Biochemist: The site on this bacterial four helix bundle protein sets greasy side chains beside arginines, so an antibody Fv has to cover hydrocarbon while accommodating positive charge.

The target is MLKSGTAIGALIREAQQAESRADFIHKLSIALKEANETEYWIDLLYQSQLIEKKGYESIKPDIVELLKLLTSIIKSTKNRRDNG

The starting Fv is VH: EVQLQQSGPELVQPGASVKISCKTSGYSFLSNLLHWVKQSHGKSLEWIGGIIPGLGLISYKQSFKDKATLTVDKSSSTAYMELNSLTSEDSAVYYCATEFGDYWGQGTLVTVSA VL: DILLTQSPAILSVSPGERVSFSCRASQSVDDDLHWFQQRINGSPRLLIEYATKLASGIPSRFSGSGSGTDFTLTINSVESEDIADYYCQQGDYYPPTFGSGTKLEIK

Co-folded model of the target and the binder:
Amino acid sequence: MLKSGTAIGALIREAQQAESRADFIHKLSIALKEANETEYWIDLLYQSQLIEKKGYESIKPDIVELLKLLTSIIKSTKNRRDNG
Amino acid sequence: EVQLQQSGPELVQPGASVKISCKTSGYSFLSNLLHWVKQSHGKSLEWIGGIIPGLGLISYKQSFKDKATLTVDKSSSTAYMELNSLTSEDSAVYYCATEFGDYWGQGTLVTVSA
Amino acid sequence: DILLTQSPAILSVSPGERVSFSCRASQSVDDDLHWFQQRINGSPRLLIEYATKLASGIPSRFSGSGSGTDFTLTINSVESEDIADYYCQQGDYYPPTFGSGTKLEIK
Repeated sequence: MLKSGTAIGALIREAQQAESRADFIHKLSIALKEANETEYWIDLLYQSQLIEKKGYESIKPDIVELLKLLTSIIKSTKNRRDNG
Repeated sequence: EVQLQQSGPELVQPGASVKISCKTSGYSFLSNLLHWVKQSHGKSLEWIGGIIPGLGLISYKQSFKDKATLTVDKSSSTAYMELNSLTSEDSAVYYCATEFGDYWGQGTLVTVSA
Repeated sequence: DILLTQSPAILSVSPGERVSFSCRASQSVDDDLHWFQQRINGSPRLLIEYATKLASGIPSRFSGSGSGTDFTLTINSVESEDIADYYCQQGDYYPPTFGSGTKLEIK
């Protein structure tokens, strides 16, 4: 959980330094993959009673919002190129 | 309909700072890259930097890293660019624009008096 | 940074003539090349995106062609409202860069 959250932030920061549009999308796609894995792990930890309900409810909405943002950005860029 | 409304013209003294606003509506402010562009009188356009508000993702052209600061107010869907330590070389029209350039603000004229 | 070289600097034509604008990139930008119109005292206006795709609301007399390093914007039959500066812009590499522009004058 903490390791995956740190990795997502680092990947977004790496995207700030992208040299091309393709590099930018690639780095954000990796961040999206990490965000999906983070959601999986926090759900598993909660279901396994390794984190409390209050902790889960504090983190889950933030990761869901991040997933939505990353998905939207990546999809928008790909759709614009293909269809305009 | 997408709209980008910029703040009005600025007349400032050398060494001062100026903060230009770009109020947006009609599109997803948080998930789209917003660009800032400089156009000196009679010259071409120069990209300054961009910001994706929802991610806090900011990118600058190297030459503007120490000149410009990009911020946003998410609640009002407004982007800001602050230019510091102004010189006559900073006199220009400054634009905000959506990621793909299909919508532009009306421009903000900044004049730095000699 | 990718240098975009536009030629000529000025085009002077009569209404109804066909005109072409040239943009050459210092290295390949694939099809990530876009064309903008800027009328006097106006904001830039997107005409063509991704080399050939006509932007929304742009008259069909505008068209774009090319890929890689050599790109062309064409106005099939020039109208008086087309008096403007025209810029190409690449978005393939950061920072995005613009060409120096071509001014269109109507006789």

Numbering runs sequentially along each chain. How do they meet?

Structural biologist: Every structure and effect here comes from prediction, with no binding measured. Heavy-chain I52, L55 and L57 cover target I12, F24, L69, L70 and I73. Acidic residues from both chains pair with target R21, R80 and R81, and light-chain Y94 lies along the target's A18–R21 stretch.

Biochemist: What does heavy-chain S31→I + light-chain Y93→F do?

Structural biologist: The modelled interaction gets weaker. Isoleucine rests against target L69, S72 and I73, which serine only grazed, while light-chain 93 stays peripheral. These contacts don't explain the loss.

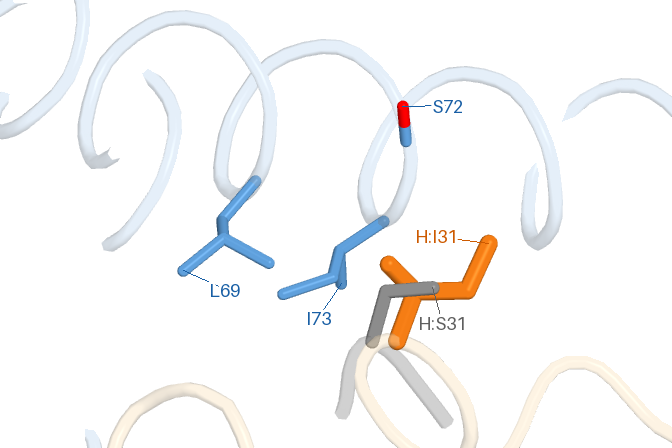
Heavy-chain S31→I by target L69, S72 and I73, with the old side chain gray, the new orange and target residues blue. Here and below, any dashes link polar atoms that lie close in one sampled model; only those that persist from model to model count as bonds in the text.

Biochemist: And light-chain D30→L + Y94→G?

Structural biologist: That is computed to be strongly unfavorable, with no reliable pose. D30 hardly reached target R81, whereas Y94 covered target A18–R21 and F24, so losing the ring is the likelier cause.

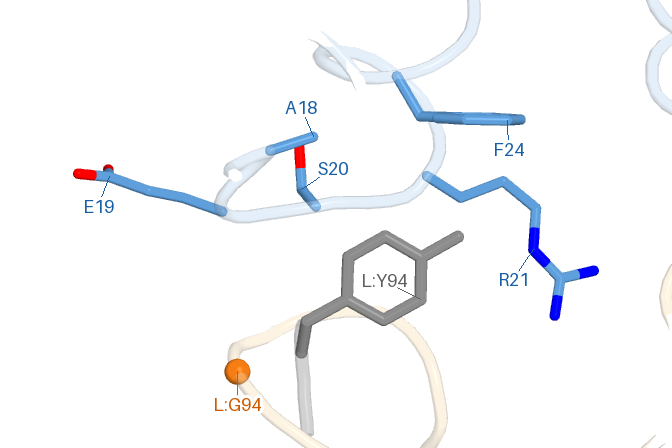
Light-chain Y94→G near target A18–R21 and F24.

Biochemist: Light-chain D31→W + D32→K + D92→L?

Structural biologist: The modelled interaction gets much weaker, and placement becomes uncertain. D31 formed a salt bridge with target R81, and D32 with R21 and R81. Removing acids and adding lysine probably spoils the charge match.

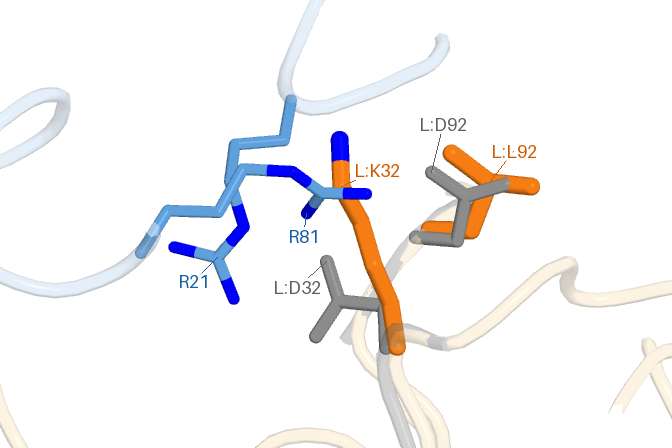
Light-chain D32→K + D92→L laid onto the earlier design's pose, with target R21 and R81.

Biochemist: How about heavy-chain S31→L + light-chain G91→V?

Structural biologist: It is computed to be very unfavorable, without a dependable pose. The serine was marginal, but G91's backbone hydrogen-bonded to target R21, where a branched side chain may not fit.

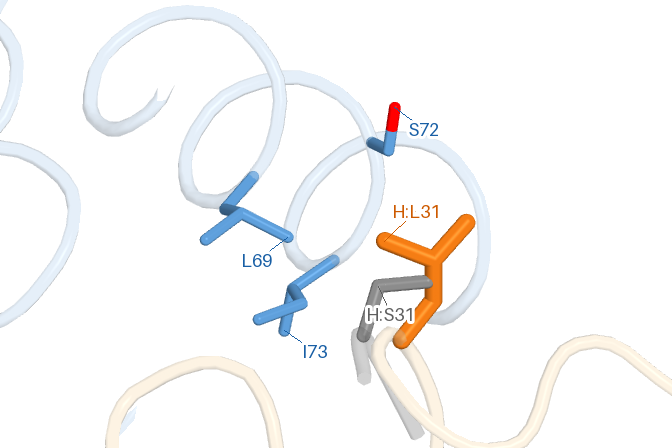
Heavy-chain S31→L beside target L69, S72 and I73.

Biochemist: Heavy-chain I52→L + I58→V + light-chain D92→A?

Structural biologist: The modelled interaction is essentially unchanged. Leucine keeps target I73 but lets go of F24. Heavy-chain 58 and light-chain 92 still bond to target Q16 and R21 through backbone, which may explain their tolerance. The starting design remains the incumbent.

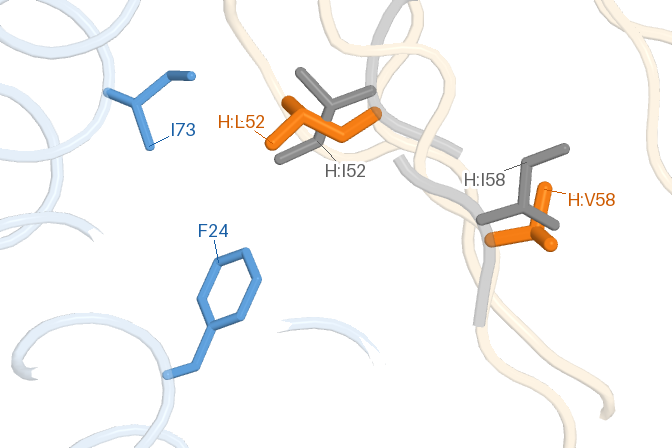
Heavy-chain I52→L + I58→V with target F24 and I73.

Biochemist: What of heavy-chain G54→M + L55→T + light-chain Y94→H?

Structural biologist: The modelled interaction weakens sharply, leaving no trustworthy pose. G54 only skirted target L69, but L55 covered L69, L70 and I73. Shrinking both it and Y94 plausibly removes too much packing.

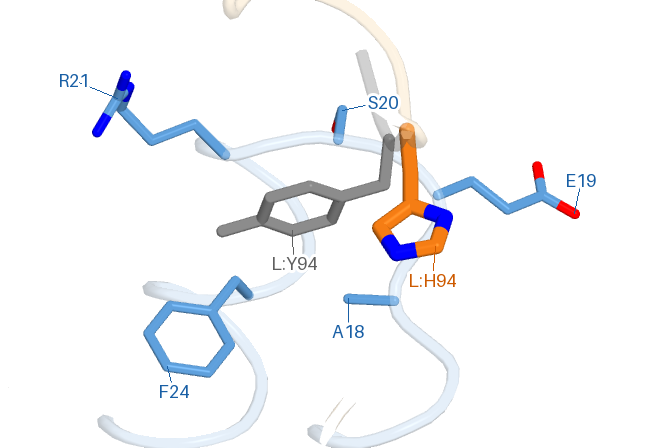
Light-chain Y94→H laid onto the earlier design's pose, by target A18–R21 and F24.

Biochemist: Heavy-chain I52→T + I58→T + light-chain E49→D?

Structural biologist: This is computed to be favorable and becomes the incumbent. T52 eases away from target F24 and I73, T58 keeps the backbone bond to Q16, and the shorter D49 still pairs with R80. Heavy-chain L55 gains target L28, and heavy-chain F100 gains R21 and T77. The interface may seat better, though no single mutation can be credited.

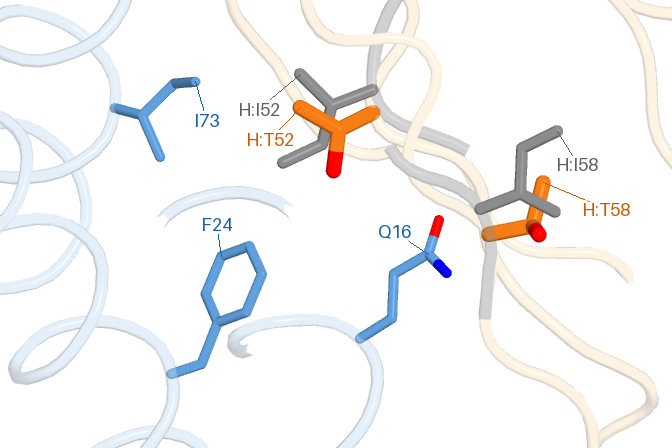
Heavy-chain I52→T + I58→T with target Q16, F24 and I73.

Biochemist: From there, heavy-chain L57→F + light-chain D32→R + Y93→N?

Structural biologist: The modelled interaction gets weaker. F57 retains target Q16 but loses I12 and F24, and R32 forfeits the salt bridge to target R21. Either could be responsible; position 93 remains marginal.

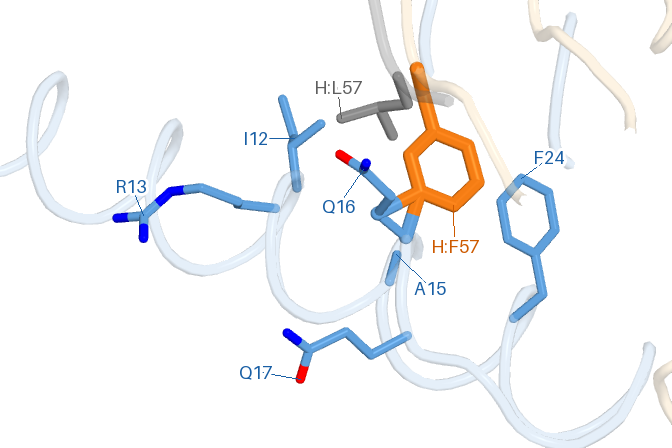
Heavy-chain L57→F near target I12, Q16 and F24.

Biochemist: Heavy-chain L57→Q + F100→A + light-chain Y94→D?

Structural biologist: Strongly unfavorable, as computed, and no convincing pose emerges. L57 packed against target I12, Q16 and F24, F100 against R21, T77 and R80, and Y94 against A18–R21. Their polar or small replacements presumably cannot cover those surfaces.

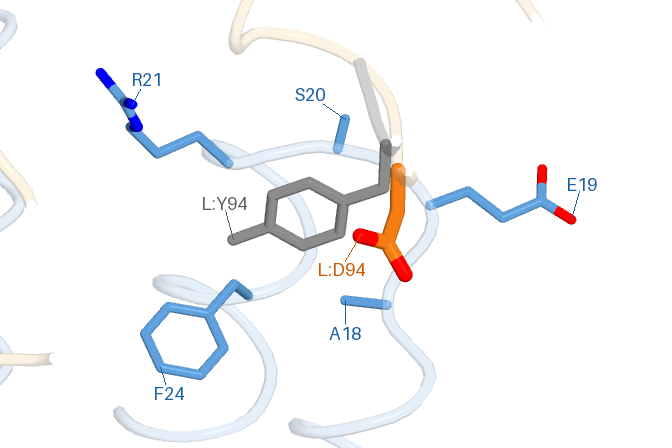
Light-chain Y94→D by target A18–R21 and F24.

Biochemist: And heavy-chain L57→Y + light-chain G91→I + Y93→W?

Structural biologist: The modelled interaction becomes much weaker. Y57 trades target F24 for R13, I91 presses on R21 in place of the backbone hydrogen bond, and W93 reaches S20. The added bulk seems to displace useful contacts.

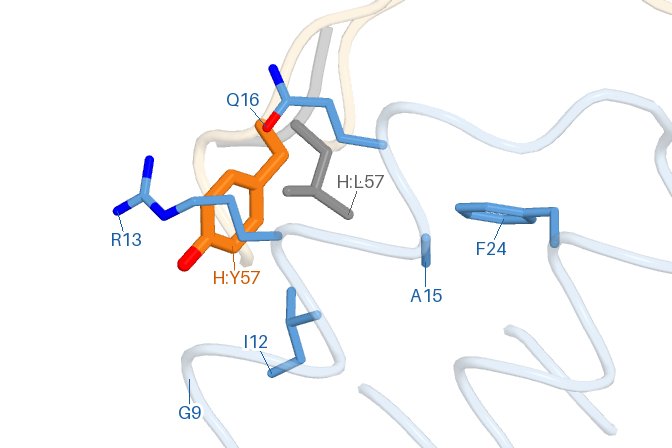
Heavy-chain L57→Y with target I12, R13, Q16 and F24.

Biochemist: Heavy-chain L34→V + T52→L?

Structural biologist: That pair is computed to be unfavorable. Leucine restores packing on target F24 and I73, but heavy-chain L55 loses target L28 and F100 loses T77. A larger residue 52 may hinder seating, although residue 34, which has no steady target contact, could act indirectly.

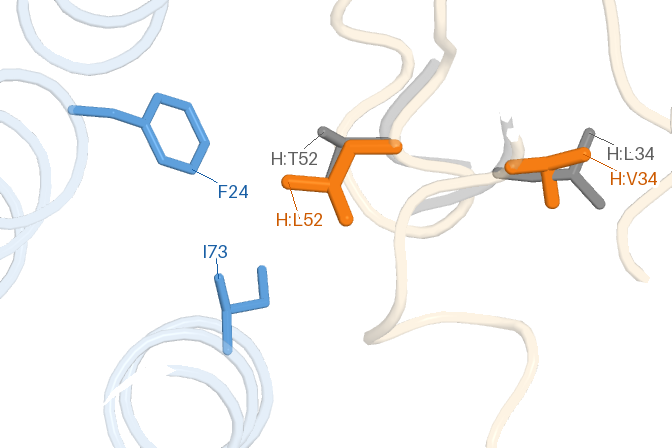
Heavy-chain T52→L + L34→V with target F24 and I73.

Biochemist: What happens with heavy-chain L55→V + L57→R?

Structural biologist: A large weakening of the modelled interaction. Valine reaches only target L69, where leucine met L28, L70 and I73. Arginine keeps Q16 but abandons I12 and F24. The hydrophobic patch apparently needs leucine's reach and nonpolar tip.

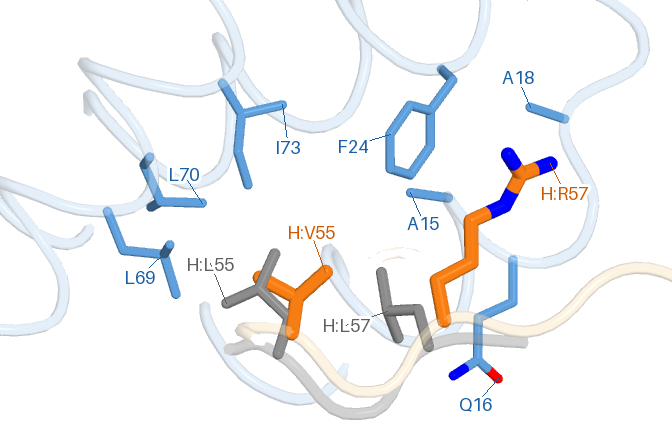
Heavy-chain L57→R + L55→V near target Q16, F24, L69, L70 and I73.

Biochemist: Heavy-chain S31→L + S59→Q?

Structural biologist: It is computed to be about neutral, so the incumbent stays. L31 swaps a hydrogen bond to target S72 for packing on L69 and S72. Q59 gains Q16 and F24, while light-chain G91 loses its bond to R21. Leucine's tolerance here points to light-chain G91→V as the problem in their earlier pairing.

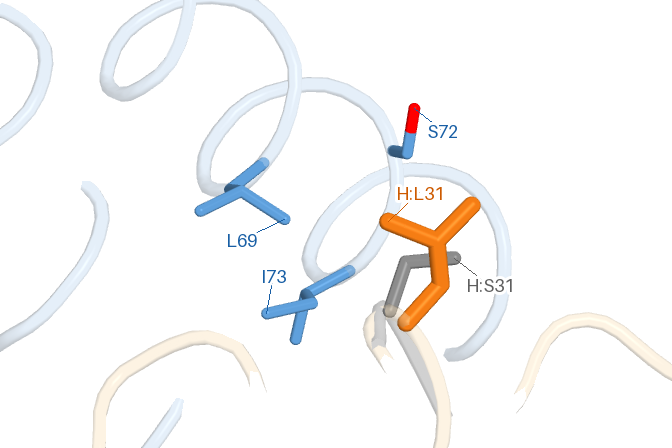
Heavy-chain S31→L against target L69, S72 and I73.

Biochemist: Heavy-chain L33→D + light-chain Y94→D?

Structural biologist: The modelled interaction gets far weaker, with no credible placement. L33 touched target F24 and Y94 lined A18–R21. Carboxylates beside that aromatic ring and target E19 are probably poor substitutes.

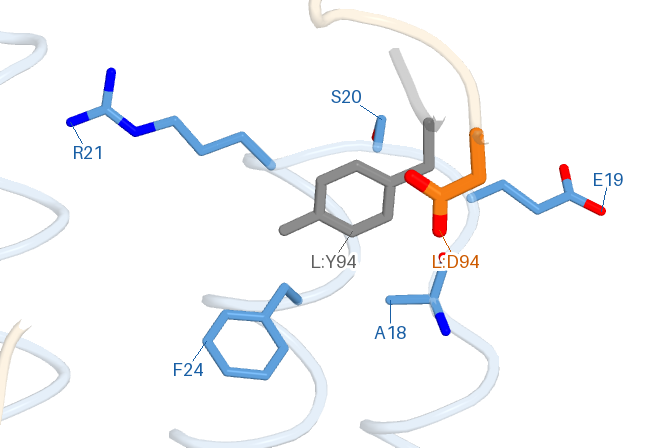
Light-chain Y94→D beside target A18–R21 and F24.

Biochemist: Heavy-chain S31→N + N32→V + D102→E?

Structural biologist: The combination is computed to be unfavorable. N31 touches target S72 without serine's hydrogen bond, position 32 still just brushes S76, and E102 loses the salt bridge to R80. Acid length seems to matter, though that change isn't isolated.

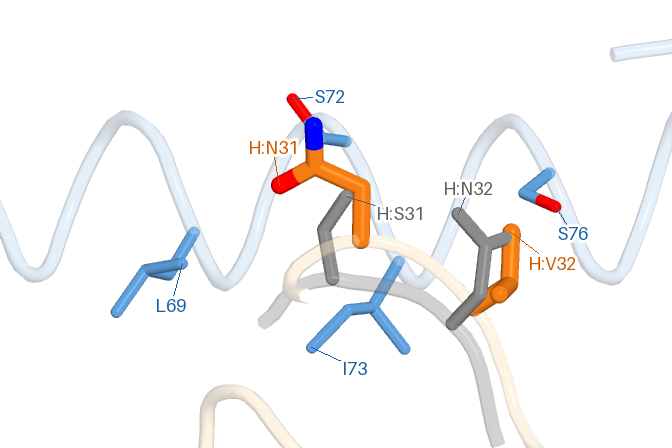
Heavy-chain S31→N + N32→V near target L69, S72, I73 and S76.

Biochemist: Heavy-chain F100→H + light-chain D92→A?

Structural biologist: The modelled interaction gets stronger, making this the incumbent. Histidine gives up target R21 and T77, keeps a ring against R80 and adds a hydrogen bond to the S76 backbone. A92 preserves the backbone bond to R21. Since D92→A appeared in a neutral variant, histidine is the likelier contributor.

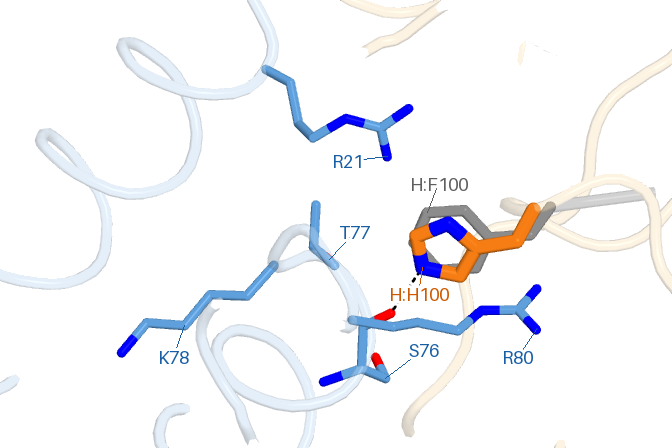
Heavy-chain F100→H with target R21, S76, T77 and R80.

Biochemist: Heavy-chain L34→V + light-chain G91→S?

Structural biologist: That is computed to be unfavorable. Light-chain 91 and 92 both lose their backbone bonds to target R21, suggesting even serine disturbs this loop. V34 still makes no steady contact, but it featured in another weakened variant and may share the blame.

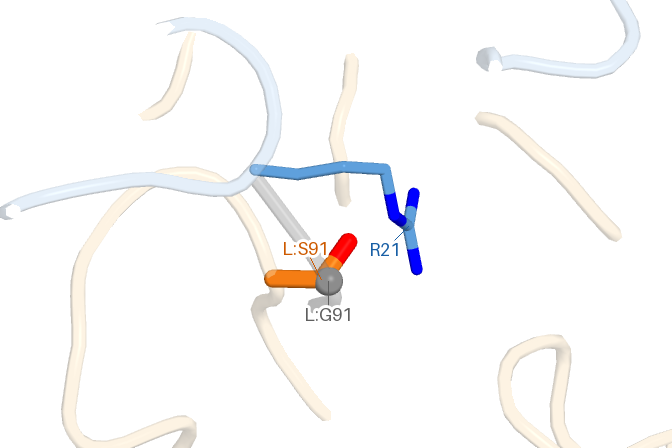
Light-chain G91→S beside target R21.

Biochemist: Which design comes out best overall?

Structural biologist: The one carrying heavy-chain I52→T + I58→T + F100→H and light-chain E49→D + D92→A. Its modelled interaction is much stronger than the starting design's, with moderate confidence in the interface.

Its sequence is VH: EVQLQQSGPELVQPGASVKISCKTSGYSFLSNLLHWVKQSHGKSLEWIGGITPGLGLTSYKQSFKDKATLTVDKSSSTAYMELNSLTSEDSAVYYCATEHGDYWGQGTLVTVSA VL: DILLTQSPAILSVSPGERVSFSCRASQSVDDDLHWFQQRINGSPRLLIDYATKLASGIPSRFSGSGSGTDFTLTINSVESEDIADYYCQQGAYYPPTFGSGTKLEIK

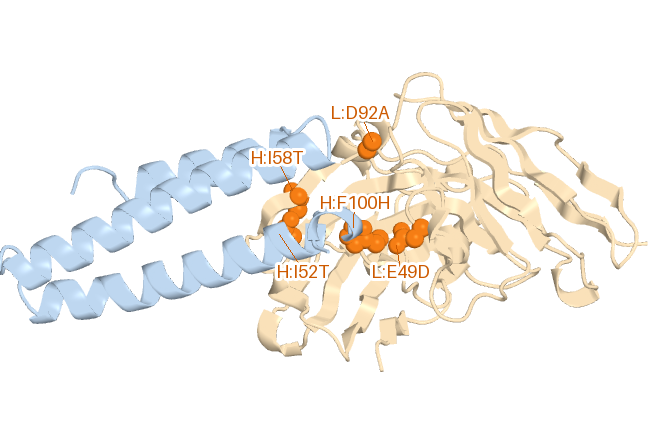
The whole final complex, target pale blue and binder pale orange, with side chains that differ from the start as orange spheres.

Biochemist: So what does this target want?

Structural biologist: The predictions favor leucines at heavy-chain 55 and 57 over target I12, L28, L69 and I73, with heavy-chain L33 against F24 and the smaller threonine at 52. They favor acids facing the arginines: heavy-chain E99 and light-chain D32 for R21, heavy-chain D102 and light-chain D49 for R80, and light-chain D31 for R81. Heavy-chain 100 suits a ring that can also hydrogen-bond, light-chain 94 suits tyrosine along the target's loop, and light-chain 91 suits glycine. Heavy-chain 58 and light-chain 92 work through backbone and allow some variety.

Most of this is inferred from combined mutations, but the predictions argue against positive charge at light-chain 32, any side chain at light-chain 91, shrinking heavy-chain 55 or light-chain 94, and aromatic or polar replacements at heavy-chain 57. Extra hydrophobic contact at heavy-chain 31 brings no predicted gain.